Editing a nanobody against an Actinomadura MmcQ/YjbR family protein

The surface this nanobody covers is a patch of beta strands and adjoining loops, where aromatic rings, leucines and histidines lie among charged side chains. It belongs to the target, an MmcQ/YjbR family DNA-binding protein from Actinomadura.

Target sequence: MSREMVVLSRQQPDLAVLPELVASASGTDLKVGGPYVFDAQDRLLLHVREPVLVTVPGEVQRLLGLPIEEPVWWVELHAATDPAEAERIARHCADAFAAQHDGTVWSESGK

Starting binder sequence: QVQLQESGGGLVQAGGSLRLSCAASGNVFRDPFMGWYRQAPGKEREFVAAIDDRGYIKYADSVKGRFTISRDNAKNTVYLQMNSLKPEDTAVYYCASGENEYWGQGTQVTVSS

Structure prediction before any mutation:
């Protein structure tokens, strides 16, 4: 599984919904602090980076190989490499975040 | 590649203090979240404290109020000031970075009663 994911959306993402998305995506005892998601043992699972609006035509195609027209919002999600379940939780969060903003998920392993 | 070097461990009496340092080198600032973990004999590694480059700080409940994490961005160094130490704080303390991808070798802290 990929350690890095990108959510691309035409709607401006609202990171304030992260606690709700995390709860709905995983159904477990996850904790949100700022842009970070932790497990019940306070292990870092996920870092959600600050959204960036990409305006340069062709930039997403060049970087990710996706035929998405700009402008588009770009949010990176980085999963911790330990514990191993961090990538699974990160994928669930990325999917929920994309669904909330009518977006697309890219990851290094494809999808 | 990131390299992490801990220092400052040792033997101390209960109620005493120690200051740990973690110096980072390499491309450490791709993932600015750095933290301290500890592992006592026969136990799983547990979180202690963490800090990022923008002032976000997190503590484990067991150390809150006794430990203080701080950061010197110019030196790429994170500090853990440990006050009011208890025998249960005895452990090897590890520094971690890169969303737990990079770990130091650890520094022993032993608190005698």
């Amino acid at each position: 599984m990929s350690r890095e994911m990108v959510v691309l959306s035409r709607q401006q993402p609202d990171l304030a919904v992260l606690p709700e998305l995390v709860a709905s995506a995983s159904g477990t005892d996850l904790k949100v602090g700022g842009p970070y998601v932790f497990d019940a043992q306070d292990r870092l699972l996920l870092h959600v980076r600050e959204p960036v609006l990409v305006t340069v035509p062709g930039e997403v195609q060049r970087l990710l190989g996706l035929p998405i027209e700009e402008p588009v919002w770009w949010v990176e999600l980085h999963a911790a490499t330990d514990p191993a379940e961090a990538e699974r939780i990160a994928r669930h969060c990325a999917d929920a975040f994309a669904a909330q903003h009518d977006g697309t998920v890219w990851s290094e392993s494809g999808k | 590649q990131v390299q992490l070097q801990e220092s400052g461990g040792g033997l101390v009496q209960a109620g005493g203090s120690l200051r740990l340092s973690c110096a980072a080198s390499g491309n450490v600032f791709r993932d600015p979240f750095m933290g301290w973990y500890r592992q006592a004999p026969g136990k799983e590694r547990e979180f202690v404290a963490a800090i990022d480059d923008r002032g976000y700080i997190k503590y484990a409940d067991s150390v809150k109020g006794r430990f203080t994490i701080s950061r010197d961005n110019a030196k790429n160094t994170v500090y853990l000031q440990m006050n009011s130490l208890k025998p249960e704080d005895t452990a090897v303390y590890y520094c971690a970075s890169g969303e737990n991808e990079y770990w130091g070798q650890g520094t022993q802290v032993t608190v005698s009663s």

Every outcome here comes from scoring the interface of a predicted structure, and nothing is measured. Each design is compared with the baseline, the best design so far, and its edits are dropped unless it becomes the new baseline. Numbering runs sequentially along each chain, not by an antibody scheme.

Problem: Binder Y56, in CDR2, lies against target G33, Y36 and F38. What does Y56D do?

Solution: Predicted binding is greatly reduced, and the binder cannot be placed reliably. A short, charged aspartate is probably a poor substitute for a ring on this aromatic surface.

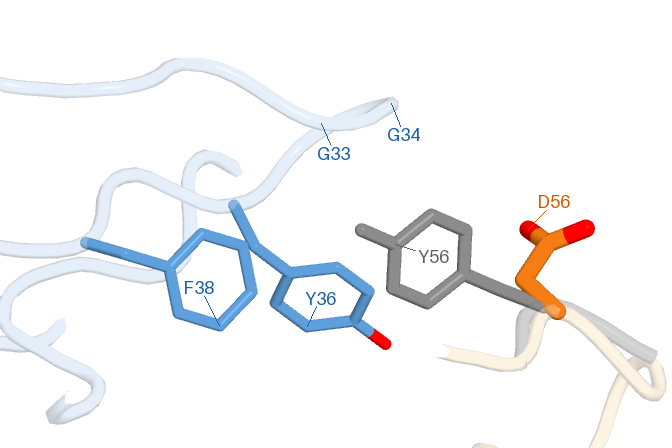
Y56D overlaid on the baseline pose near target G33, Y36 and F38, with the old side chain gray, the new one orange and target residues blue. Only one of the repeated predictions is pictured each time, with dashes for its possible hydrogen bonds; only those that persist from model to model count as bonds in the text.

Problem: Binder K58, also in CDR2, touches target F38 and forms a salt bridge with target D42. How does K58G fare?

Solution: Predicted affinity falls sharply, leaving no trustworthy pose. Glycine removes both the charge and the hydrocarbon stem of lysine, and either loss could matter.

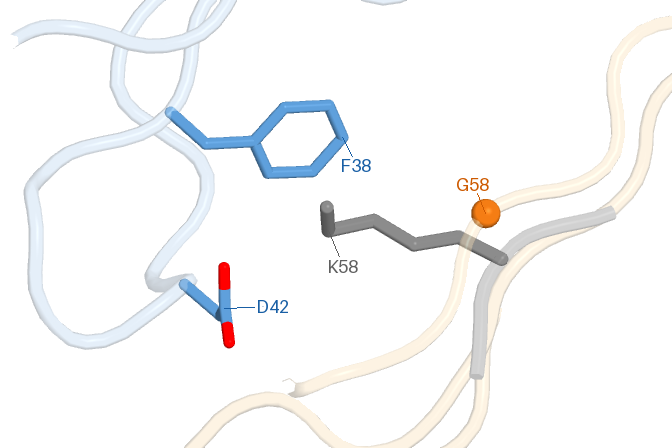
K58G beside target F38 and D42.

Problem: Binder N100, in CDR3, only grazes target L44, T81 and D82. What follows from N100R?

Solution: Predicted binding is essentially unchanged. Arginine reaches target R43 and hydrogen-bonds to the backbone of target L44 and D82, while binder P32 meets target H47. The cost of ordering a flexible side chain near another positive charge may cancel these gains.

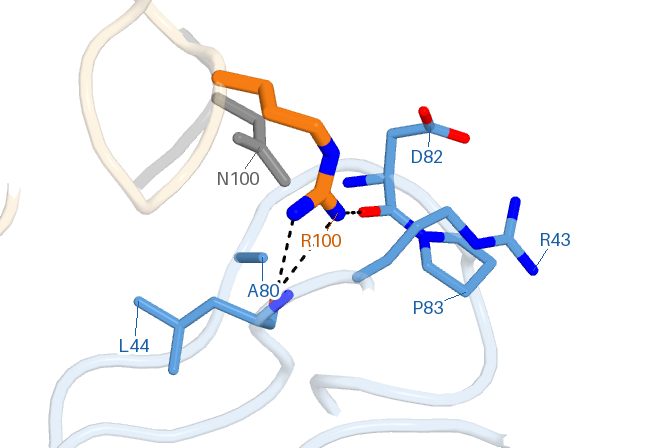
N100R with target R43, L44 and D82.

Problem: Binder K58 contacts target F38 and D42, while binder N100 skims target L44, T81 and D82. What about K58G+N100F?

Solution: This design is far inferior by the score and has no dependable pose. Since K58G alone behaves similarly, the missing lysine is the likely cause, and the added ring does not rescue it.

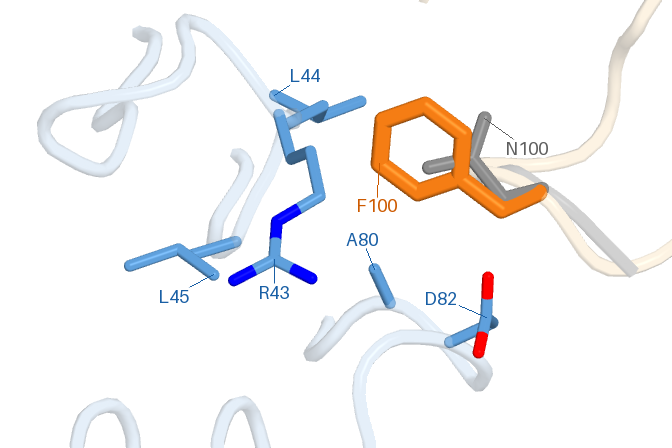
N100F overlaid on the baseline pose near target R43, L44 and D82.

Problem: Y56L puts leucine in place of the binder ring that covers target G33, Y36 and F38. What happens?

Solution: The predicted effect is strongly negative, with the binder's placement again uncertain. Hydrophobicity alone seems insufficient here, as branched leucine lacks the reach and flat face of a ring.

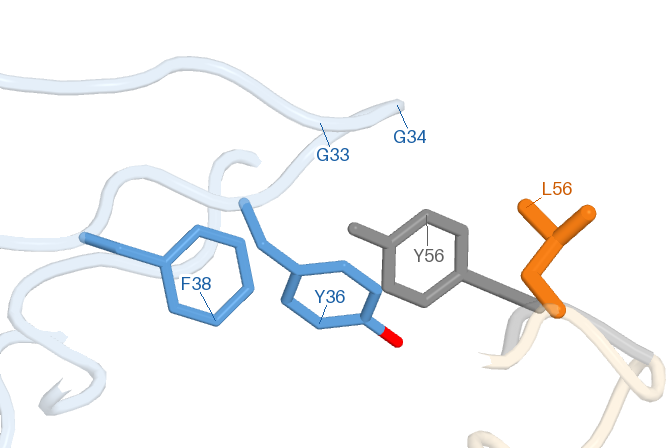
Y56L overlaid on the baseline pose near target G33, Y36 and F38.

Problem: Binder D31, in CDR1, forms a salt bridge with target R49, and binder E99, in CDR3, rests on target L44, H78 and A80. How does D31T+E99M compare?

Solution: Predicted binding is improved, and this becomes the baseline. Binder M99 keeps glutamate's partners, adds target L46, H47 and A79, and makes a backbone-to-backbone hydrogen bond with target T81. Binder T31 has no lasting contact, and binder R30 loses its backbone hydrogen bond to target R49. Methionine plausibly suits this largely nonpolar pocket because it fills space without burying a charge, though the paired edits prevent assigning credit.

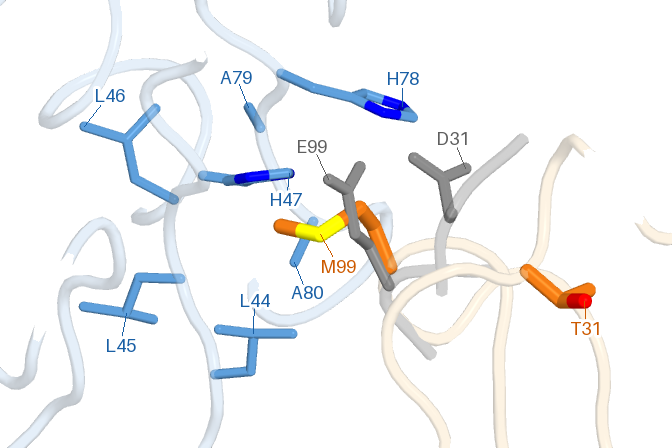
D31T+E99M with target L44, L46, H47, H78 and A80.

Problem: Binder Y56 touches target G33, G34, Y36 and F38, and binder M99 occupies the pocket around target L44 and H78. What does Y56F+M99F bring?

Solution: Predicted affinity holds about level. Binder F56 retains target G33, Y36 and F38, suggesting that the ring matters more than the hydroxyl. Binder F99 gains target S2 and L45 but loses H47 and the T81 bond. Binder E101 bonds to the backbone of target M1, while binder R30 loses a salt bridge with target E4. These exchanges may offset each other.

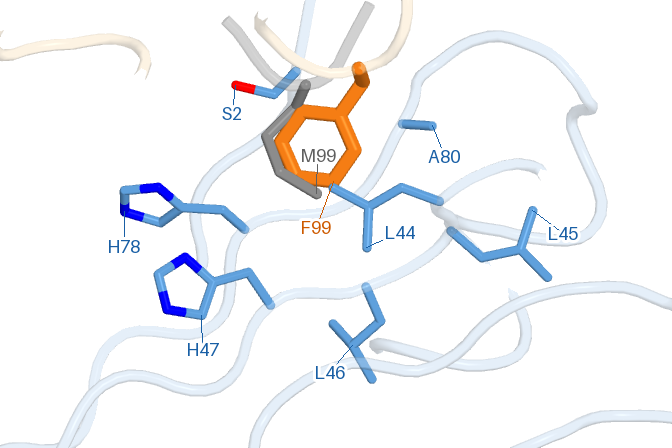
M99F among target S2, L44, L45, L46 and H78.

Problem: K58F replaces the binder lysine that spans target F38 and D42. What is the result?

Solution: Predicted binding is reduced. The ring touches target F38 but cannot form the salt bridge. The pose shifts, and binder M99 loses its bond to target T81, so the cost may extend beyond the edited site.

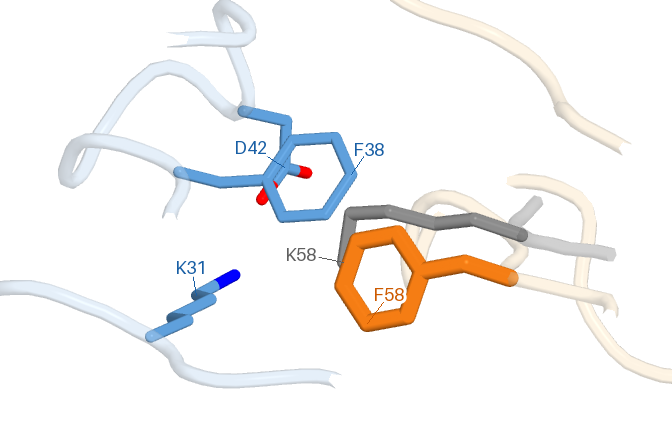
K58F near target K31, F38 and D42.

Problem: How does K58L fare at that same binder position, next to target F38 and D42?

Solution: It is inferior by the score. Leucine contacts target G33, Y36 and F38, but the binder moves, losing the salt bridge to target D42 and the bond to target T81. Lysine apparently helps set the pose in a way nonpolar contact does not.

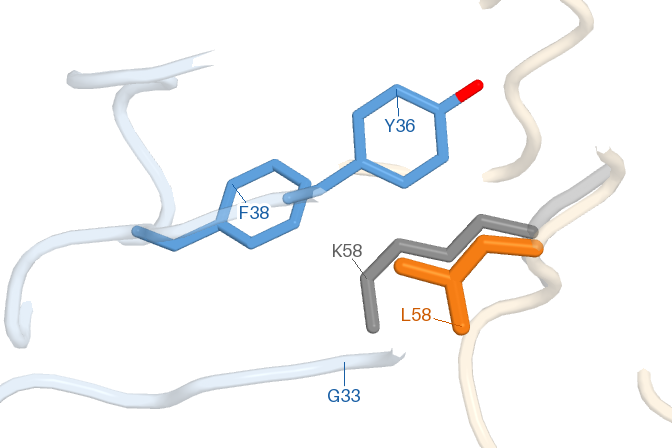
K58L near target G33, Y36 and F38, with the old binder overlaid on the new pose.

Problem: Binder F33, in CDR1, sits against target Y36, F38 and L44, and the backbone of binder N100 hydrogen-bonds to target T81. What comes of F33V+N100I?

Solution: The predicted effect is roughly neutral. Valine touches target Y36 and H47, while isoleucine adds target A80 and keeps the backbone bond. Binder framework residue F47 trades target D42 for F38, and binder A50 meets target Y36. Neighbours thus seem able to compensate for the lost ring.

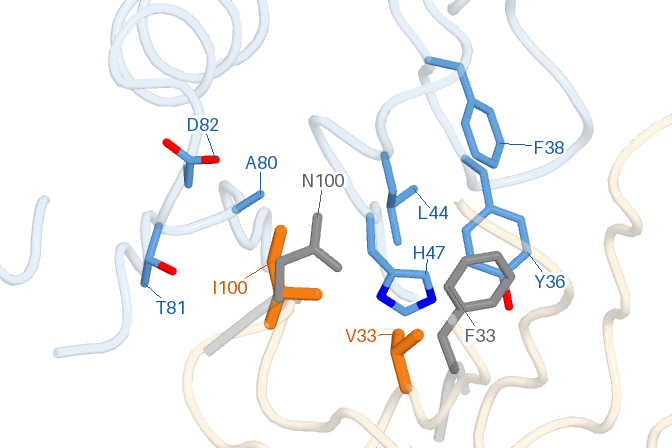
F33V+N100I with target Y36, H47, A80 and T81.

Problem: Binder F33 contacts target Y36, F38 and L44, and binder M99 fills the pocket lined by target L44, L46 and H78. What does F33M+M99S do?

Solution: Predicted affinity falls. In a shifted pose, binder M33 touches target Y36 and H47, while binder S99 keeps only target H78. An underfilled pocket is a likely reason, although neither edit is isolated.

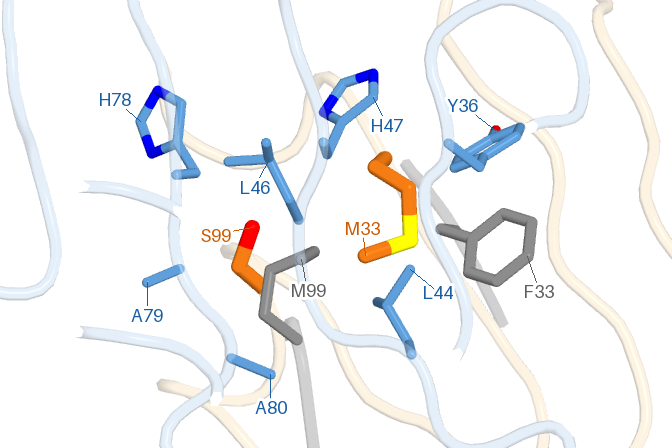
F33M+M99S with target Y36, L44, H47 and H78.

Problem: F33N swaps the binder ring on target Y36, F38 and L44 for a small amide. How does it compare?

Solution: This design is superior by the score and becomes the baseline. Asparagine touches target Y36 and H47 and hydrogen-bonds to Y36, which loses its bond from binder D52. Binder P32, F47 and A50 gain contact with target R49, F38 and Y36, respectively. The valine design rearranges similarly without a gain, so the amide's hydrogen bond may make the difference.

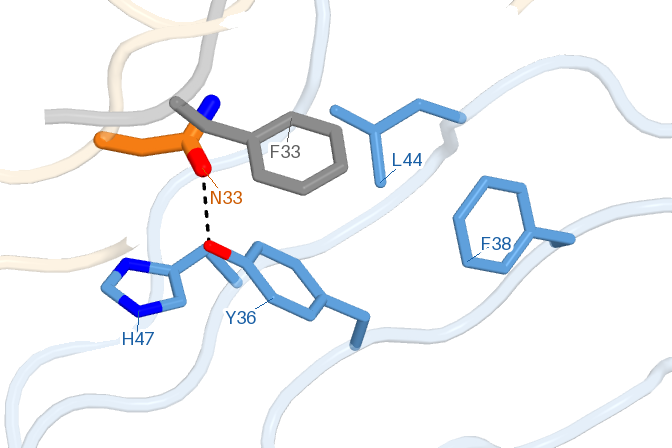
F33N among target Y36, F38, L44 and H47.

Problem: Binder N33 bonds to target Y36 and touches target H47, while binder G98, in CDR3, just brushes target R3 and H78. What follows from N33M+G98D?

Solution: The predicted effect is negative. Methionine contacts target Y36, L44 and H47 without the hydrogen bond. Aspartate bonds to target S2, but binder M99 and N100 both lose their backbone bonds to target T81. Either edit could be responsible.

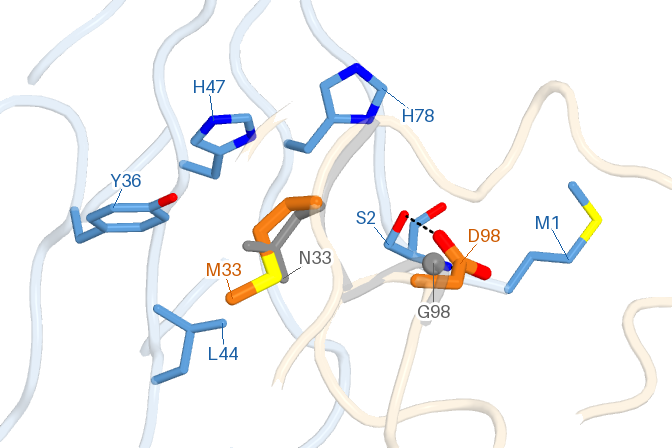
N33M+G98D with target S2, Y36, L44 and H47.

Problem: Binder M99 touches target L44, L46, H47, H78 and A80 and bonds to target T81. What does M99F do alone on this baseline?

Solution: Predicted affinity falls steeply, and no reliable pose emerges. The same edit is tolerated alongside binder F33 and F56, so room for a ring may depend on the rest of the interface, though there are no contacts to confirm this.

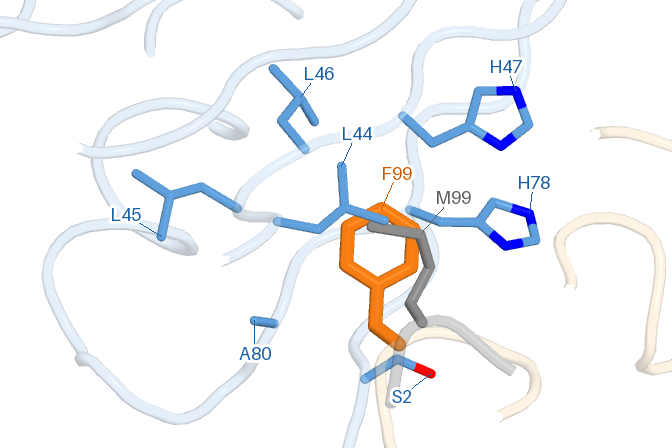
M99F beside target L44, L46, H47 and H78.

Problem: What about M99W, replacing the binder methionine between target L44, L46 and H78 with tryptophan?

Solution: Predicted binding is much reduced, with no convincing placement. The large, rigid indole probably cannot adapt to the pocket as methionine does.

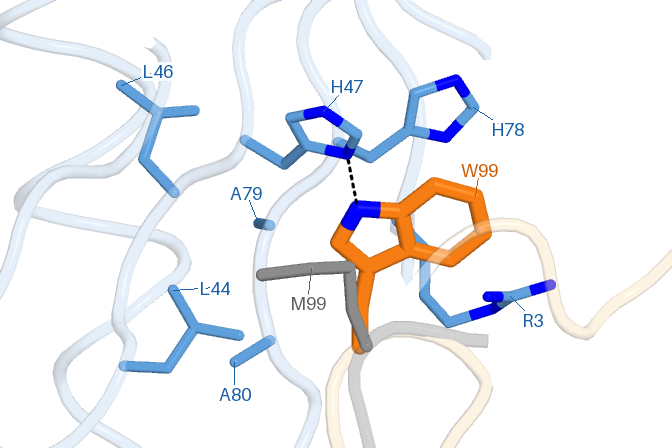
M99W beside target L44, L46, H78 and A79.

Problem: M99A leaves a methyl group where the binder methionine meets target L44, L46 and H78. How does it fare?

Solution: By the score it is far inferior, and its pose is unresolved. Alanine is presumably too short to fill the pocket, which suggests that size matters as well as nonpolar character.

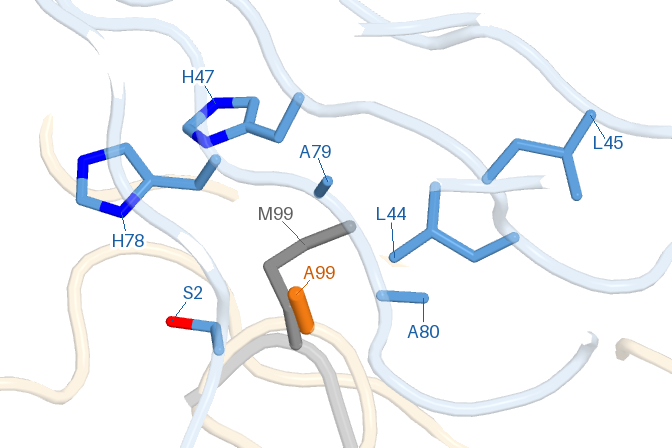
M99A beside target L44, H47, H78 and A80.

Problem: Binder R54, in CDR2, lies against target E50 and forms a salt bridge with it. What does R54Y do?

Solution: Predicted affinity rises, making this the baseline. Tyrosine stays against target E50 without the charge pair, and binder Y56 leaves target G33 and G34 to hydrogen-bond with that glutamate. An exposed salt bridge is often worth little, so ring contact and the new bond may outweigh it.

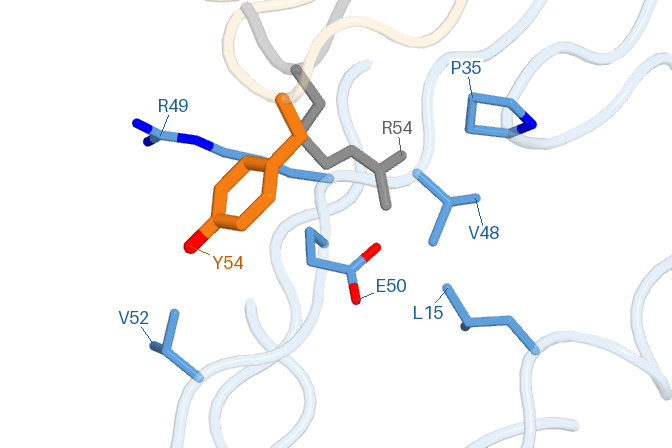
R54Y near target P35, R49, E50 and V52.

Problem: Binder N33 engages target Y36 and H47, and binder M99 sits among target L44, L46, H47, H78, A79 and A80. What is the effect of N33F+M99E?

Solution: The predicted effect is strongly negative. With these starting residues restored, the pose shifts and the contacts gained by binder P32, F47 and A50 disappear. Phenylalanine returns to target Y36, F38 and L44. Glutamate hydrogen-bonds to target H47 but gives up L46, A79 and the T81 bond. A charge in the pocket and bulk at binder position 33 may both contribute.

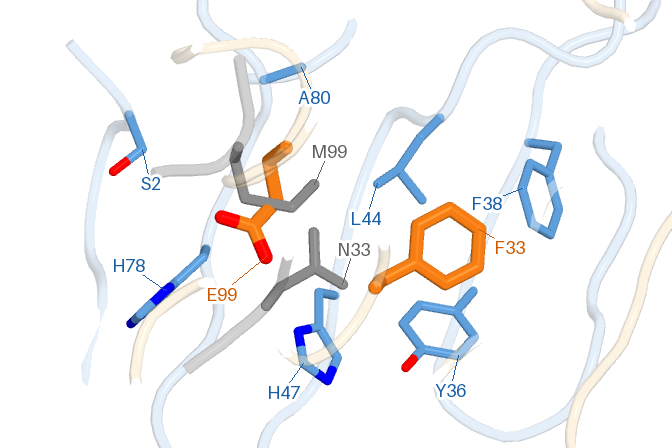
N33F+M99E with target Y36, F38, L44, H47 and H78.

The best design overall carries D31T+F33N+R54Y+E99M. Its predicted binding is greatly improved over the start, and its interface is modelled with confidence.

Final binder sequence: QVQLQESGGGLVQAGGSLRLSCAASGNVFRTPNMGWYRQAPGKEREFVAAIDDYGYIKYADSVKGRFTISRDNAKNTVYLQMNSLKPEDTAVYYCASGMNEYWGQGTQVTVSS

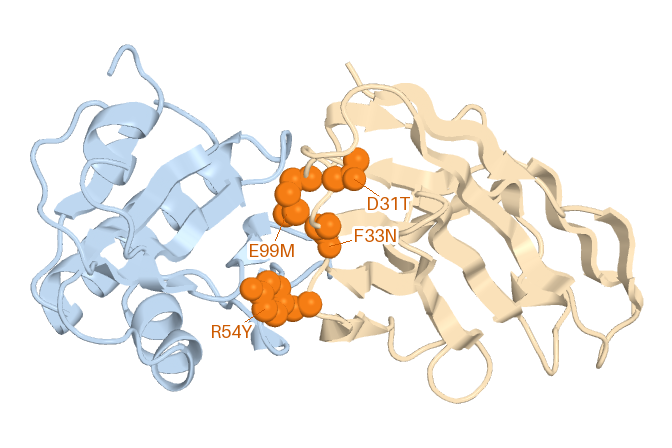
The whole final complex, with the target pale blue, the binder pale orange and side chains that differ from the start as orange spheres.

So what does this target want from a binder? The predictions favor a long, flexible, nonpolar side chain at binder position 99, with methionine filling the pocket around target L44, L46 and H78 while the CDR3 backbone bonds to target T81. At binder position 33 they favor a compact hydrogen-bonding partner for target Y36. In CDR2 they favor tyrosine at 54 against target E50, an aromatic ring at 56, and lysine at 58. That lysine ends up on target Y36 and F38 without its original salt bridge, so its value may go beyond charge.

Binder position 100 appears tolerant, and extra contacts there bring no predicted gain. The predictions argue against aspartate or leucine at binder position 56, glycine or hydrophobic replacements at 58, and small or acidic residues at 99, where rings are also risky.